The starting design was a 71-residue helical minibinder set against translation initiation factor IF-3 from Mycoplasmatota, possibly a single domain of that protein. All structures and outcomes here were computed, so the effects are plausible predictions that have not been checked by experiment.

Target sequence: MKRRLINDEINDEEMLVIDETGQKLGVLSKSDAIEKAYDKELDLVLIVPSQNNNPAICKIADYGKMLYEGKSRERESHKKQNVIKVKEIKVRPQVGENDLKWMAKNAITWLENNNQVKFKIKAFGRIGFKPEIINETYNKFLGLIGDIGKVQTPLKKITPVLYEATIVKNK

Starting binder: SEEEYERALASLEKRLEKAVQEADAKKLYDAAVDFVAEIDTDDLFVWDKFAEIVEKNFPKLEERREELANQ

The two are predicted to dock like this:
Amino acid sequence: MKRRLINDEINDEEMLVIDETGQKLGVLSKSDAIEKAYDKELDLVLIVPSQNNNPAICKIADYGKMLYEGKSRERESHKKQNVIKVKEIKVRPQVGENDLKWMAKNAITWLENNNQVKFKIKAFGRIGFKPEIINETYNKFLGLIGDIGKVQTPLKKITPVLYEATIVKNK
Amino acid sequence: SEEEYERALASLEKRLEKAVQEADAKKLYDAAVDFVAEIDTDDLFVWDKFAEIVEKNFPKLEERREELANQ
Repeated sequence: MKRRLINDEINDEEMLVIDETGQKLGVLSKSDAIEKAYDKELDLVLIVPSQNNNPAICKIADYGKMLYEGKSRERESHKKQNVIKVKEIKVRPQVGENDLKWMAKNAITWLENNNQVKFKIKAFGRIGFKPEIINETYNKFLGLIGDIGKVQTPLKKITPVLYEATIVKNK
Repeated sequence: SEEEYERALASLEKRLEKAVQEADAKKLYDAAVDFVAEIDTDDLFVWDKFAEIVEKNFPKLEERREELANQ
């Protein structure tokens, strides 16, 4: 959020002034523009400085209120940014290596943004699935994550067909 | 709302770009003035984005006028 010049801080000597209701007051001298803002107990706020023979554009507004609302927006944005989200990756044991690499790349990004990653392996008890294949896929994923991630909850069987591990950002 | 001001800023940018292409200095300035008059907000984020769009497009007018004069 950029601080704006107001009142006597404004360097331009004349400006087109728009009042607090959106009415165009025309091009006024700086002193006349400040007087109009003062009469309404408001500020003269620089929006666009003069350039290319165009007058500066100024708005009459309560700059303190503008700053307060700007700080509230920044505080809300930081609060949302600090919310830890749980991101999910779900694979079958036979997931292709290139697909797993892409999923790991996404997980690294999520971990760098301080999100938790739940890695899920969905293994129906059908043809050929064994615990060593499930662990192999899990270990491949951890290897691709590298030092970015730390296992919070090791891989364990949640349902007859679902395995889950939780990974968080490494210190 | 945030979506409404984003649409207004996008519309403004298109209007400024068109005025630059036409080498129309009055149209360019009036579009910026009209935005400030029509958009009643205290949200400094909106005014920061507005200023960025204006600073990007206003200098292009003289470049465009020189291009046309050399044709």

The binder sat mainly on its second and third helices. In helix 2, Tyr29, Val33, Val36 and Ala37 covered a patch around target Leu16, Ile18 and Ile57, while Asp34 paired with target Lys24. In the following loop, Asp42 and Asp43 formed salt bridges with target Lys65 and Arg73. Helix 3 ran from Leu44, nestled among target Met1, Tyr63, Met66 and Leu67, through Trp47 and Phe50 on target Ile47, to Phe58 on target Gln51.

Substitutions are all in the binder, as is any residue not marked as the target's. Each step was built on and compared with the reference, the best design up to that point.

Step 1, Tyr5→Phe/Ile39→Ala/Leu44→Asp, ranked lower than the starting design. Asp44 gained a salt bridge with target Arg4 but lacked leucine's packing against target Tyr63 and Leu67. Position 5 had no stable contact either way, and Ile39 had only grazed target Lys59. A charge in a largely nonpolar pocket was the likeliest cause, although the substitutions were not separated.

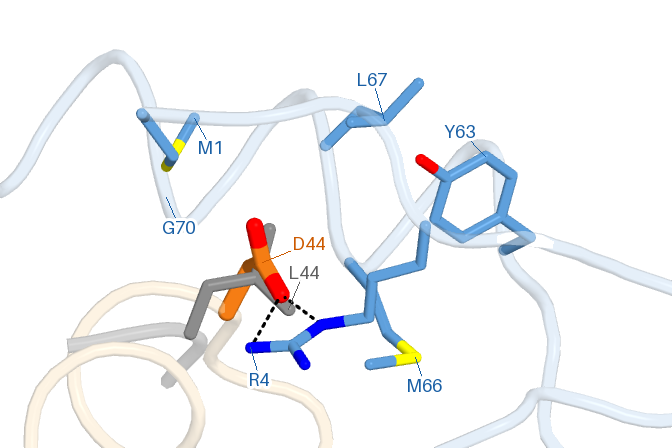
Leu44→Asp near target Met1, Arg4, Tyr63, Met66 and Leu67, with the old side chain gray, the new one orange and target residues blue. Here and below, any dashes link polar atoms that lie close in one sampled model; only those that persist from model to model count as bonds in the text.

In step 2, Pro59→Ala outperformed the starting design in silico and became the reference. The proline, in helix 3, had only brushed target Gln51 and Asn52, and alanine made no lasting contact. However, neighbouring Phe58 now lay against target Asn52, and Phe45 reached target Met1 and Glu74. Proline lacks the amide hydrogen needed for helical hydrogen bonding, so its removal may have let the helix seat better.

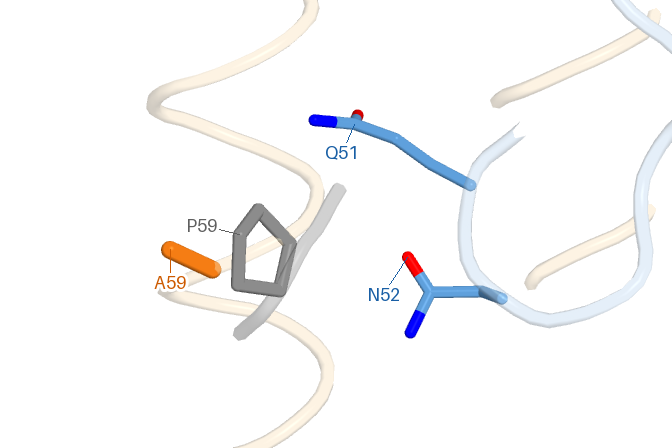
Pro59→Ala beside target Gln51 and Asn52.

Ala37→Ile/Leu44→Phe/Phe50→Leu, step 3, was far inferior by the score. Ile37 kept alanine's partners, but nearby Asp34 lost its salt bridge with target Lys24 and Val36 left target Ile57. Phe44 spread toward target Lys2, Arg4 and Gly70 while giving up target Tyr63, and Leu50 no longer reached target Ile47. Crowding at 37 or 44 and a gap at 50 could each have contributed.

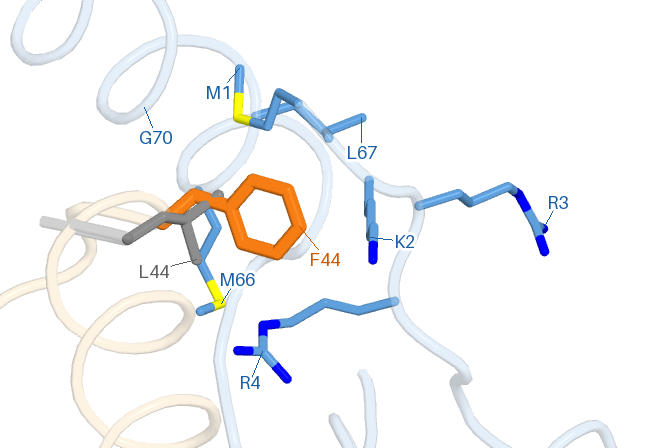
Leu44→Phe among target Met1, Lys2, Arg4, Met66, Leu67 and Gly70.

Step 4 combined Glu2→Tyr/Phe45→Tyr/Glu55→Gln and ranked level with the reference. Position 2, in helix 1, lost its salt bridge with target Arg73. Tyr45 traded phenylalanine's packing around target Met1 and Arg73 for packing and a hydrogen bond with target Ser77, while position 55 stayed on the fringe. The changes were either minor or offset one another, and none was kept.

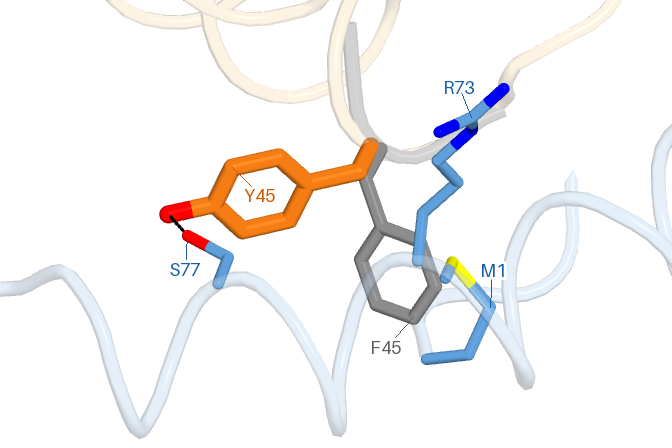
Phe45→Tyr near target Met1, Arg73 and Ser77, with the old binder superimposed on the new pose.

Glu2→Tyr alone, in step 5, left the ranking essentially unchanged. The ring rested on target Arg73 in place of the salt bridge, suggesting that this ion pair was dispensable or that packing could replace it.

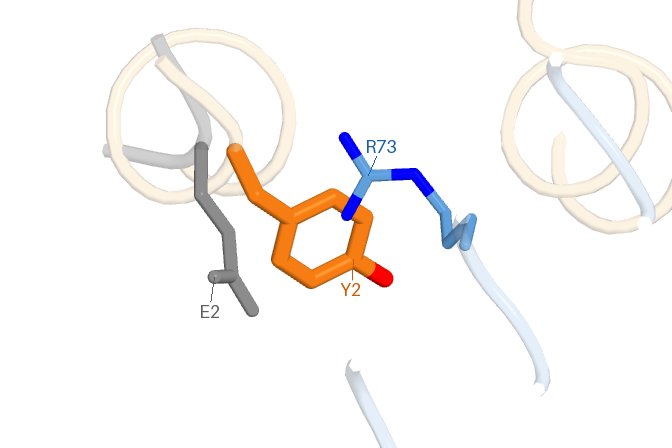
Glu2→Tyr beside target Arg73.

With Phe58→Leu in step 6, the design underperformed by a wide margin in silico. Phenylalanine had lain against target Asn52, whereas leucine met target Gln51 instead. A broad, flat ring may suit the amide side chains of this target loop better than a branched chain does, though the small contact change did not fully explain so large a drop.

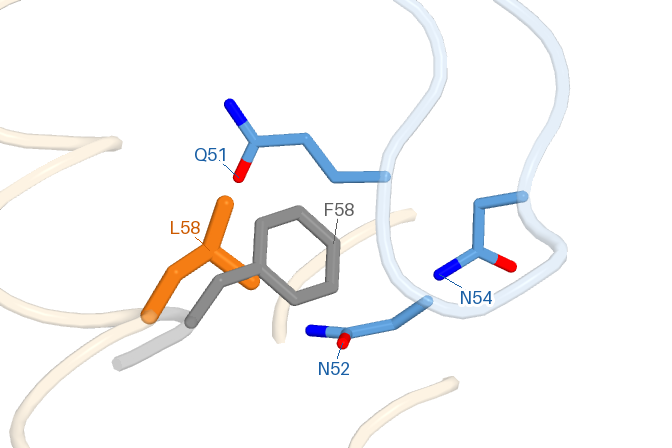
Phe58→Leu near target Gln51, Asn52 and Asn54.

Step 7, Ala51→Ser, was on a par with the reference. Alanine, in helix 3, had made only glancing contacts, and serine added hydrogen bonds to target Arg4 and the backbone of target Ile47. These perhaps just repaid the cost of taking the hydroxyl out of water.

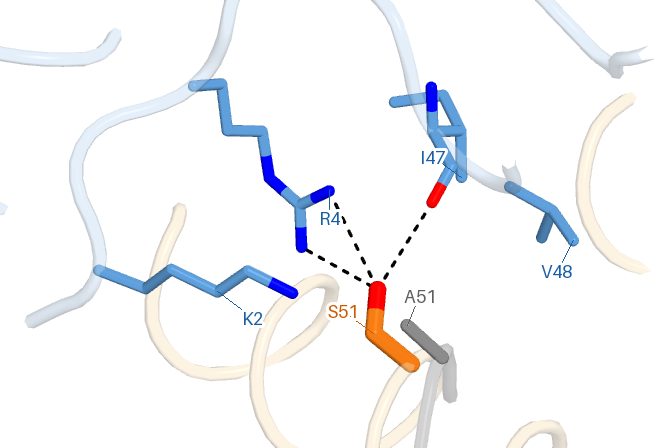
Ala51→Ser near target Lys2, Arg4, Ile47 and Val48.

Trp47→Gln ranked far lower in step 8. The backbone hydrogen bond with target Arg4 survived, but the indole's packing on target Ile47 and Lys59 disappeared, and Glu2, Asp42 and Phe45 also lost contacts. Tryptophan thus appeared to be a central anchor, covering nonpolar surface that the smaller, polar glutamine could not.

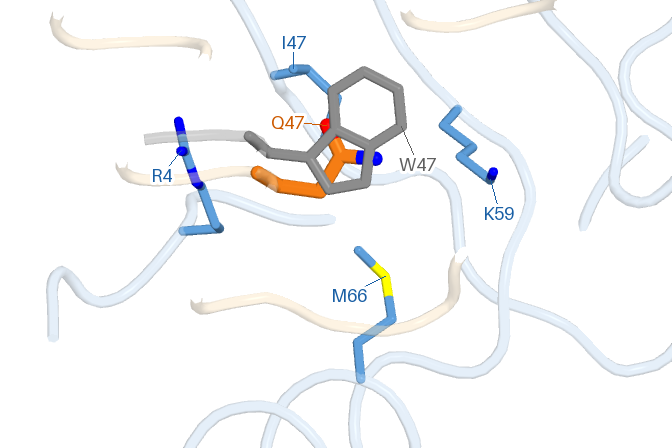
Trp47→Gln among target Arg4, Ile47, Lys59 and Met66.

For step 9, Asp40→Gln/Asp48→Asn/Glu55→Gln proved superior by the score, and all three were carried into the new reference. Gln40, in the loop, now skimmed target Glu20, Thr21 and Gly22. Asn48 kept the hydrogen bond to the backbone of target Lys2 and replaced the salt bridge with target Arg4 by a hydrogen bond. Gln55 remained peripheral. Elsewhere, Leu44 added contacts with target Arg4 and the backbone of target Met66, and Tyr5 reached target Arg73, though Trp47 lost its backbone bond to target Arg4.

Each substitution removed a negative charge, which might have eased repulsion near target Glu20 or made position 48 cheaper to bury. No single one could be credited.

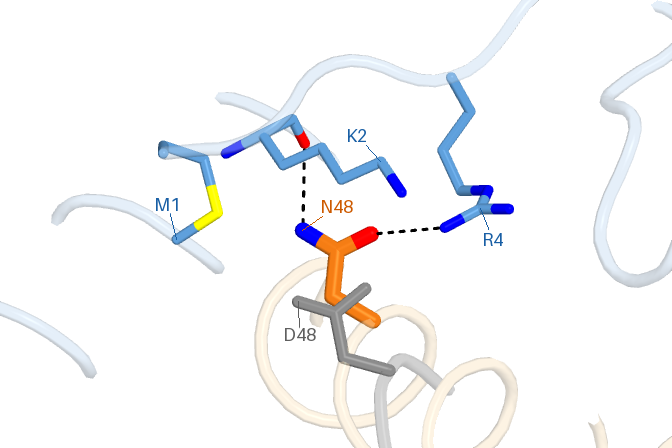
Asp48→Asn beside target Met1, Lys2 and Arg4.

Step 10, Ala19→Leu/Gln40→Asp/Phe45→Tyr, ranked about the same as this reference. Position 19 stayed clear of the target, Asp40 dropped the light contacts of glutamine, and Tyr45 held only target Arg73. That the aspartate could return suggested Gln40 had not been the main source of the preceding gain.

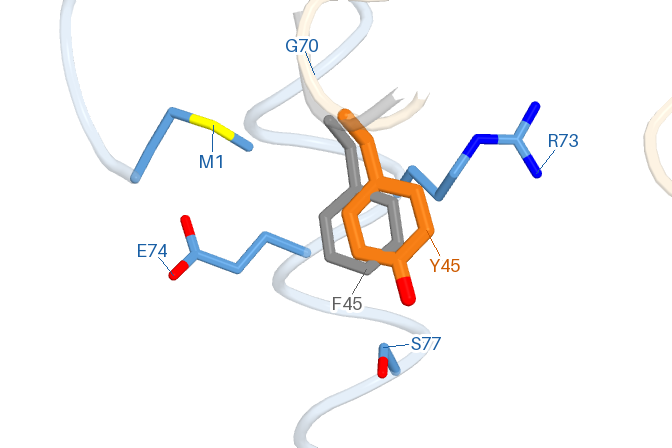
Phe45→Tyr near target Met1, Gly70, Arg73, Glu74 and Ser77.

The score was similarly unmoved by Tyr5→His/Asp42→Glu/Phe45→Val in step 11. His5 let go of target Arg73, while the longer Glu42 kept the salt bridge with target Lys65 and also reached target Met66. Val45 sat on target Gly70 and Arg73, losing target Met1 and Glu74. An aromatic ring did not seem essential at 45.

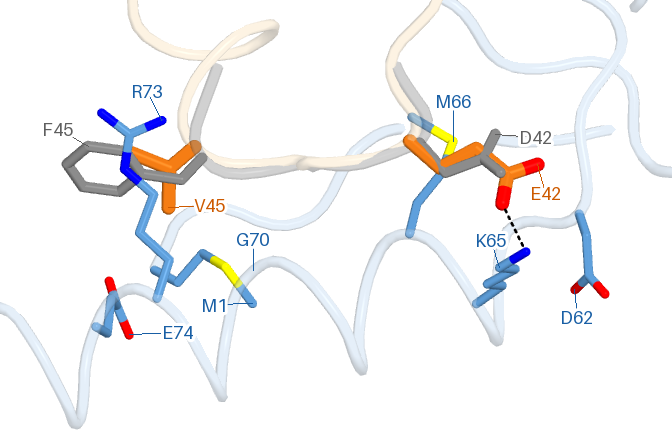
Phe45→Val and Asp42→Glu near target Met1, Lys65, Met66, Gly70, Arg73 and Glu74.

Asp43→Asn, step 12, made no real difference to the ranking. Asparagine still lay against target Arg73 but could not form the salt bridge, so the charge at this loop position apparently counted for little.

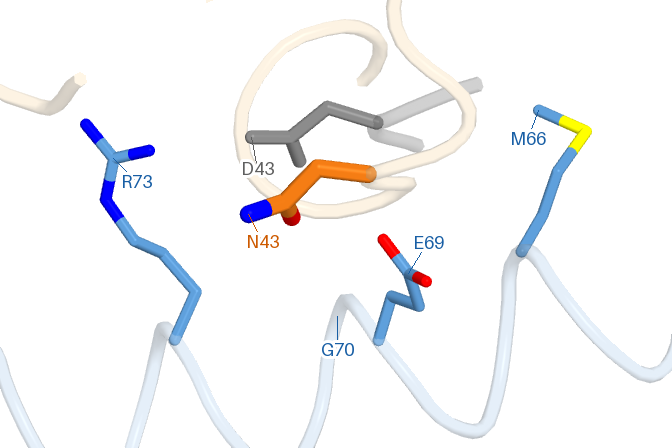
Asp43→Asn near target Met66, Glu69, Gly70 and Arg73.

In step 13, Ser1→Tyr/Asp43→Glu/Phe45→Asp was greatly inferior by the score. Position 1 remained out of contact, and Glu43 touched target Arg73 without a salt bridge, as the tolerated asparagine had. Asp45 lost nearly all of phenylalanine's packing, and adjacent Leu44 lost target Leu67 and its backbone bond with target Met66. Asp45 was the leading suspect, since it removed nonpolar surface and put an acid near target Glu74, but it was not tested alone.

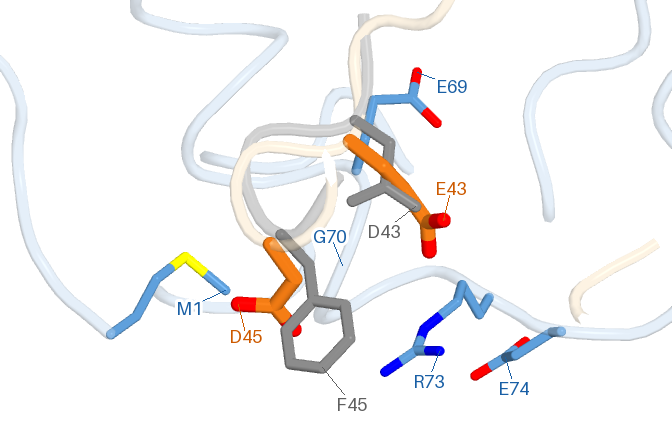
Asp43→Glu and Phe45→Asp near target Met1, Glu69, Gly70, Arg73 and Glu74.

Step 14, Ala25→Asn/Leu44→Glu/Gln55→Ser, underperformed the reference in silico. Asn25 gained a hydrogen bond to target Asn54, and Ser55 a backbone hydrogen bond with target Gln51. Glu44 formed a salt bridge with target Arg4 and a hydrogen bond to target Tyr63, but gave up packing on target Met1 and Leu67. As with Asp44, new polar contacts seemed a poor exchange for leucine's fit, although other substitutions again came along.

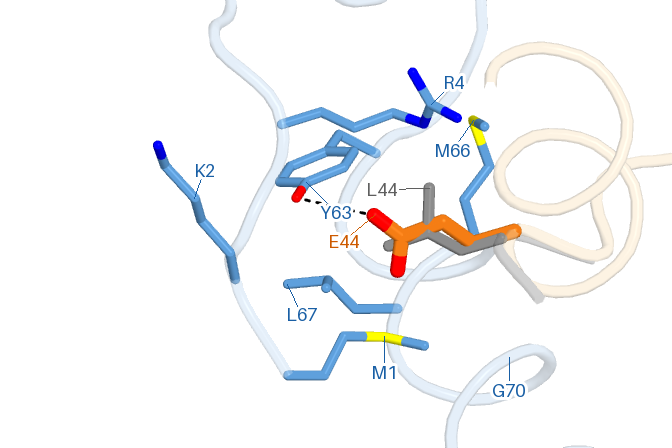
Leu44→Glu among target Met1, Arg4, Tyr63, Met66 and Leu67.

Glu2→Tyr/Asp42→Pro/Asp43→Asn, in step 15, ranked neither higher nor lower. Both loop salt bridges vanished, yet Pro42 lay against target Lys65 and Glu69, and Tyr2 and Asn43 against target Arg73. Packing appeared sufficient here, and proline was accommodated in the loop.

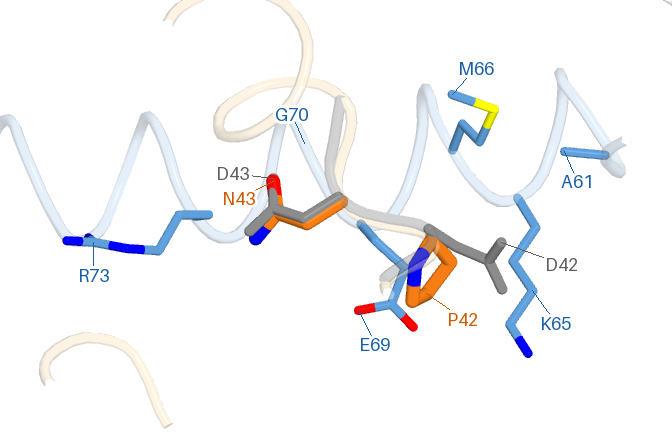
Asp42→Pro and Asp43→Asn near target Lys65, Met66, Glu69 and Arg73.

Step 16 tried Glu2→Tyr alone on the current reference and roughly matched it by the score. Glu2 had by now only grazed target Arg73 and Lys80. Tyr2 settled on that arginine as Tyr5 left it, in what looked like an even trade.

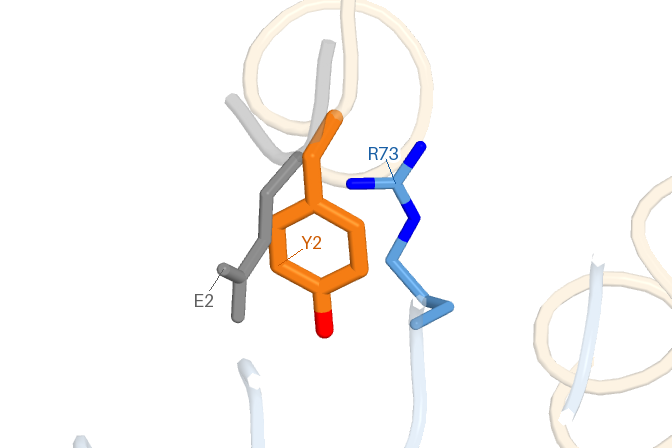
Glu2→Tyr beside target Arg73, with the old binder superimposed on the new pose.

In step 17, Phe45→Tyr performed comparably to the reference in silico. The ring kept its packing on target Met1, Arg73 and Glu74, and the added hydroxyl found no new partner.

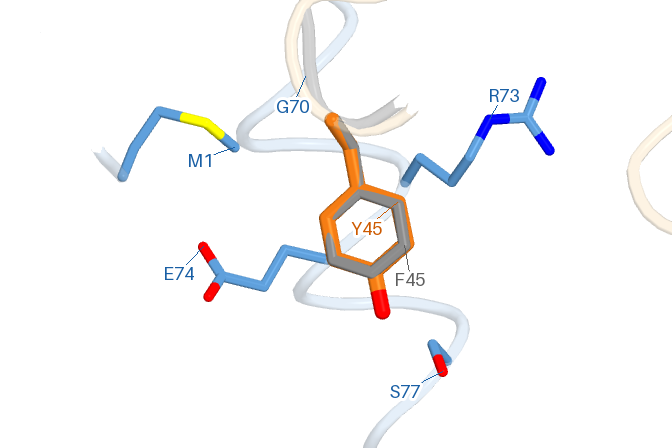
Phe45→Tyr among target Met1, Gly70, Arg73, Glu74 and Ser77.

The best design overall came from step 9 and carried Asp40→Gln/Asp48→Asn/Glu55→Gln/Pro59→Ala. It ranked far higher than the start, and its interface was predicted with confidence.

Final binder: SEEEYERALASLEKRLEKAVQEADAKKLYDAAVDFVAEIQTDDLFVWNKFAEIVQKNFAKLEERREELANQ

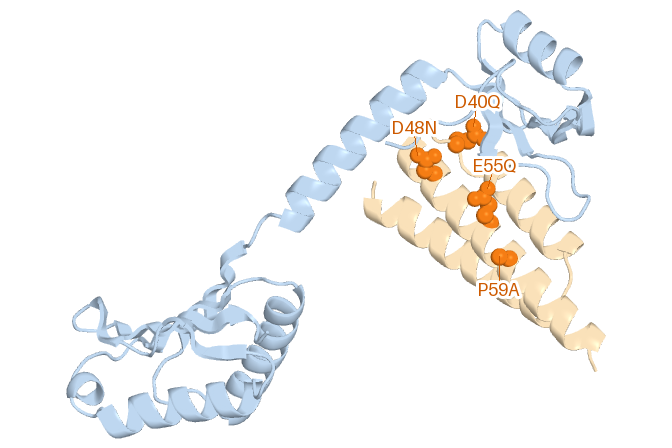
The final complex, with the target pale blue, the binder pale orange and the side chains that differ from the start as orange spheres.

The predictions favored a binder anchored by large nonpolar side chains along helix 3. The clearest cases were Trp47, on target Ile47, Lys59 and Met66, and Phe58, on target Gln51 and Asn52. Combined substitutions also pointed to leucine at 44, in the pocket around target Met66 and Leu67, and less certainly to Phe50 and a small residue at 37. Tyr29, Val33 and Val36 covered the target's other nonpolar patch but were never varied. Position 45 accepted phenylalanine, tyrosine or valine. Alanine was preferred to proline at 59, and amides at 40, 48 and 55 were favored as a set over acids.

The predictions argued against shrinking the aromatic anchors at 47 and 58 and, with less certainty, against acids at 44 or 45. Salt bridges from positions 2, 42 and 43 were dispensable, and extra hydrogen bonds brought no evident gain. Predicted binding to this target depended more on well-fitted packing and a helix 3 free of proline than on adding polar contacts.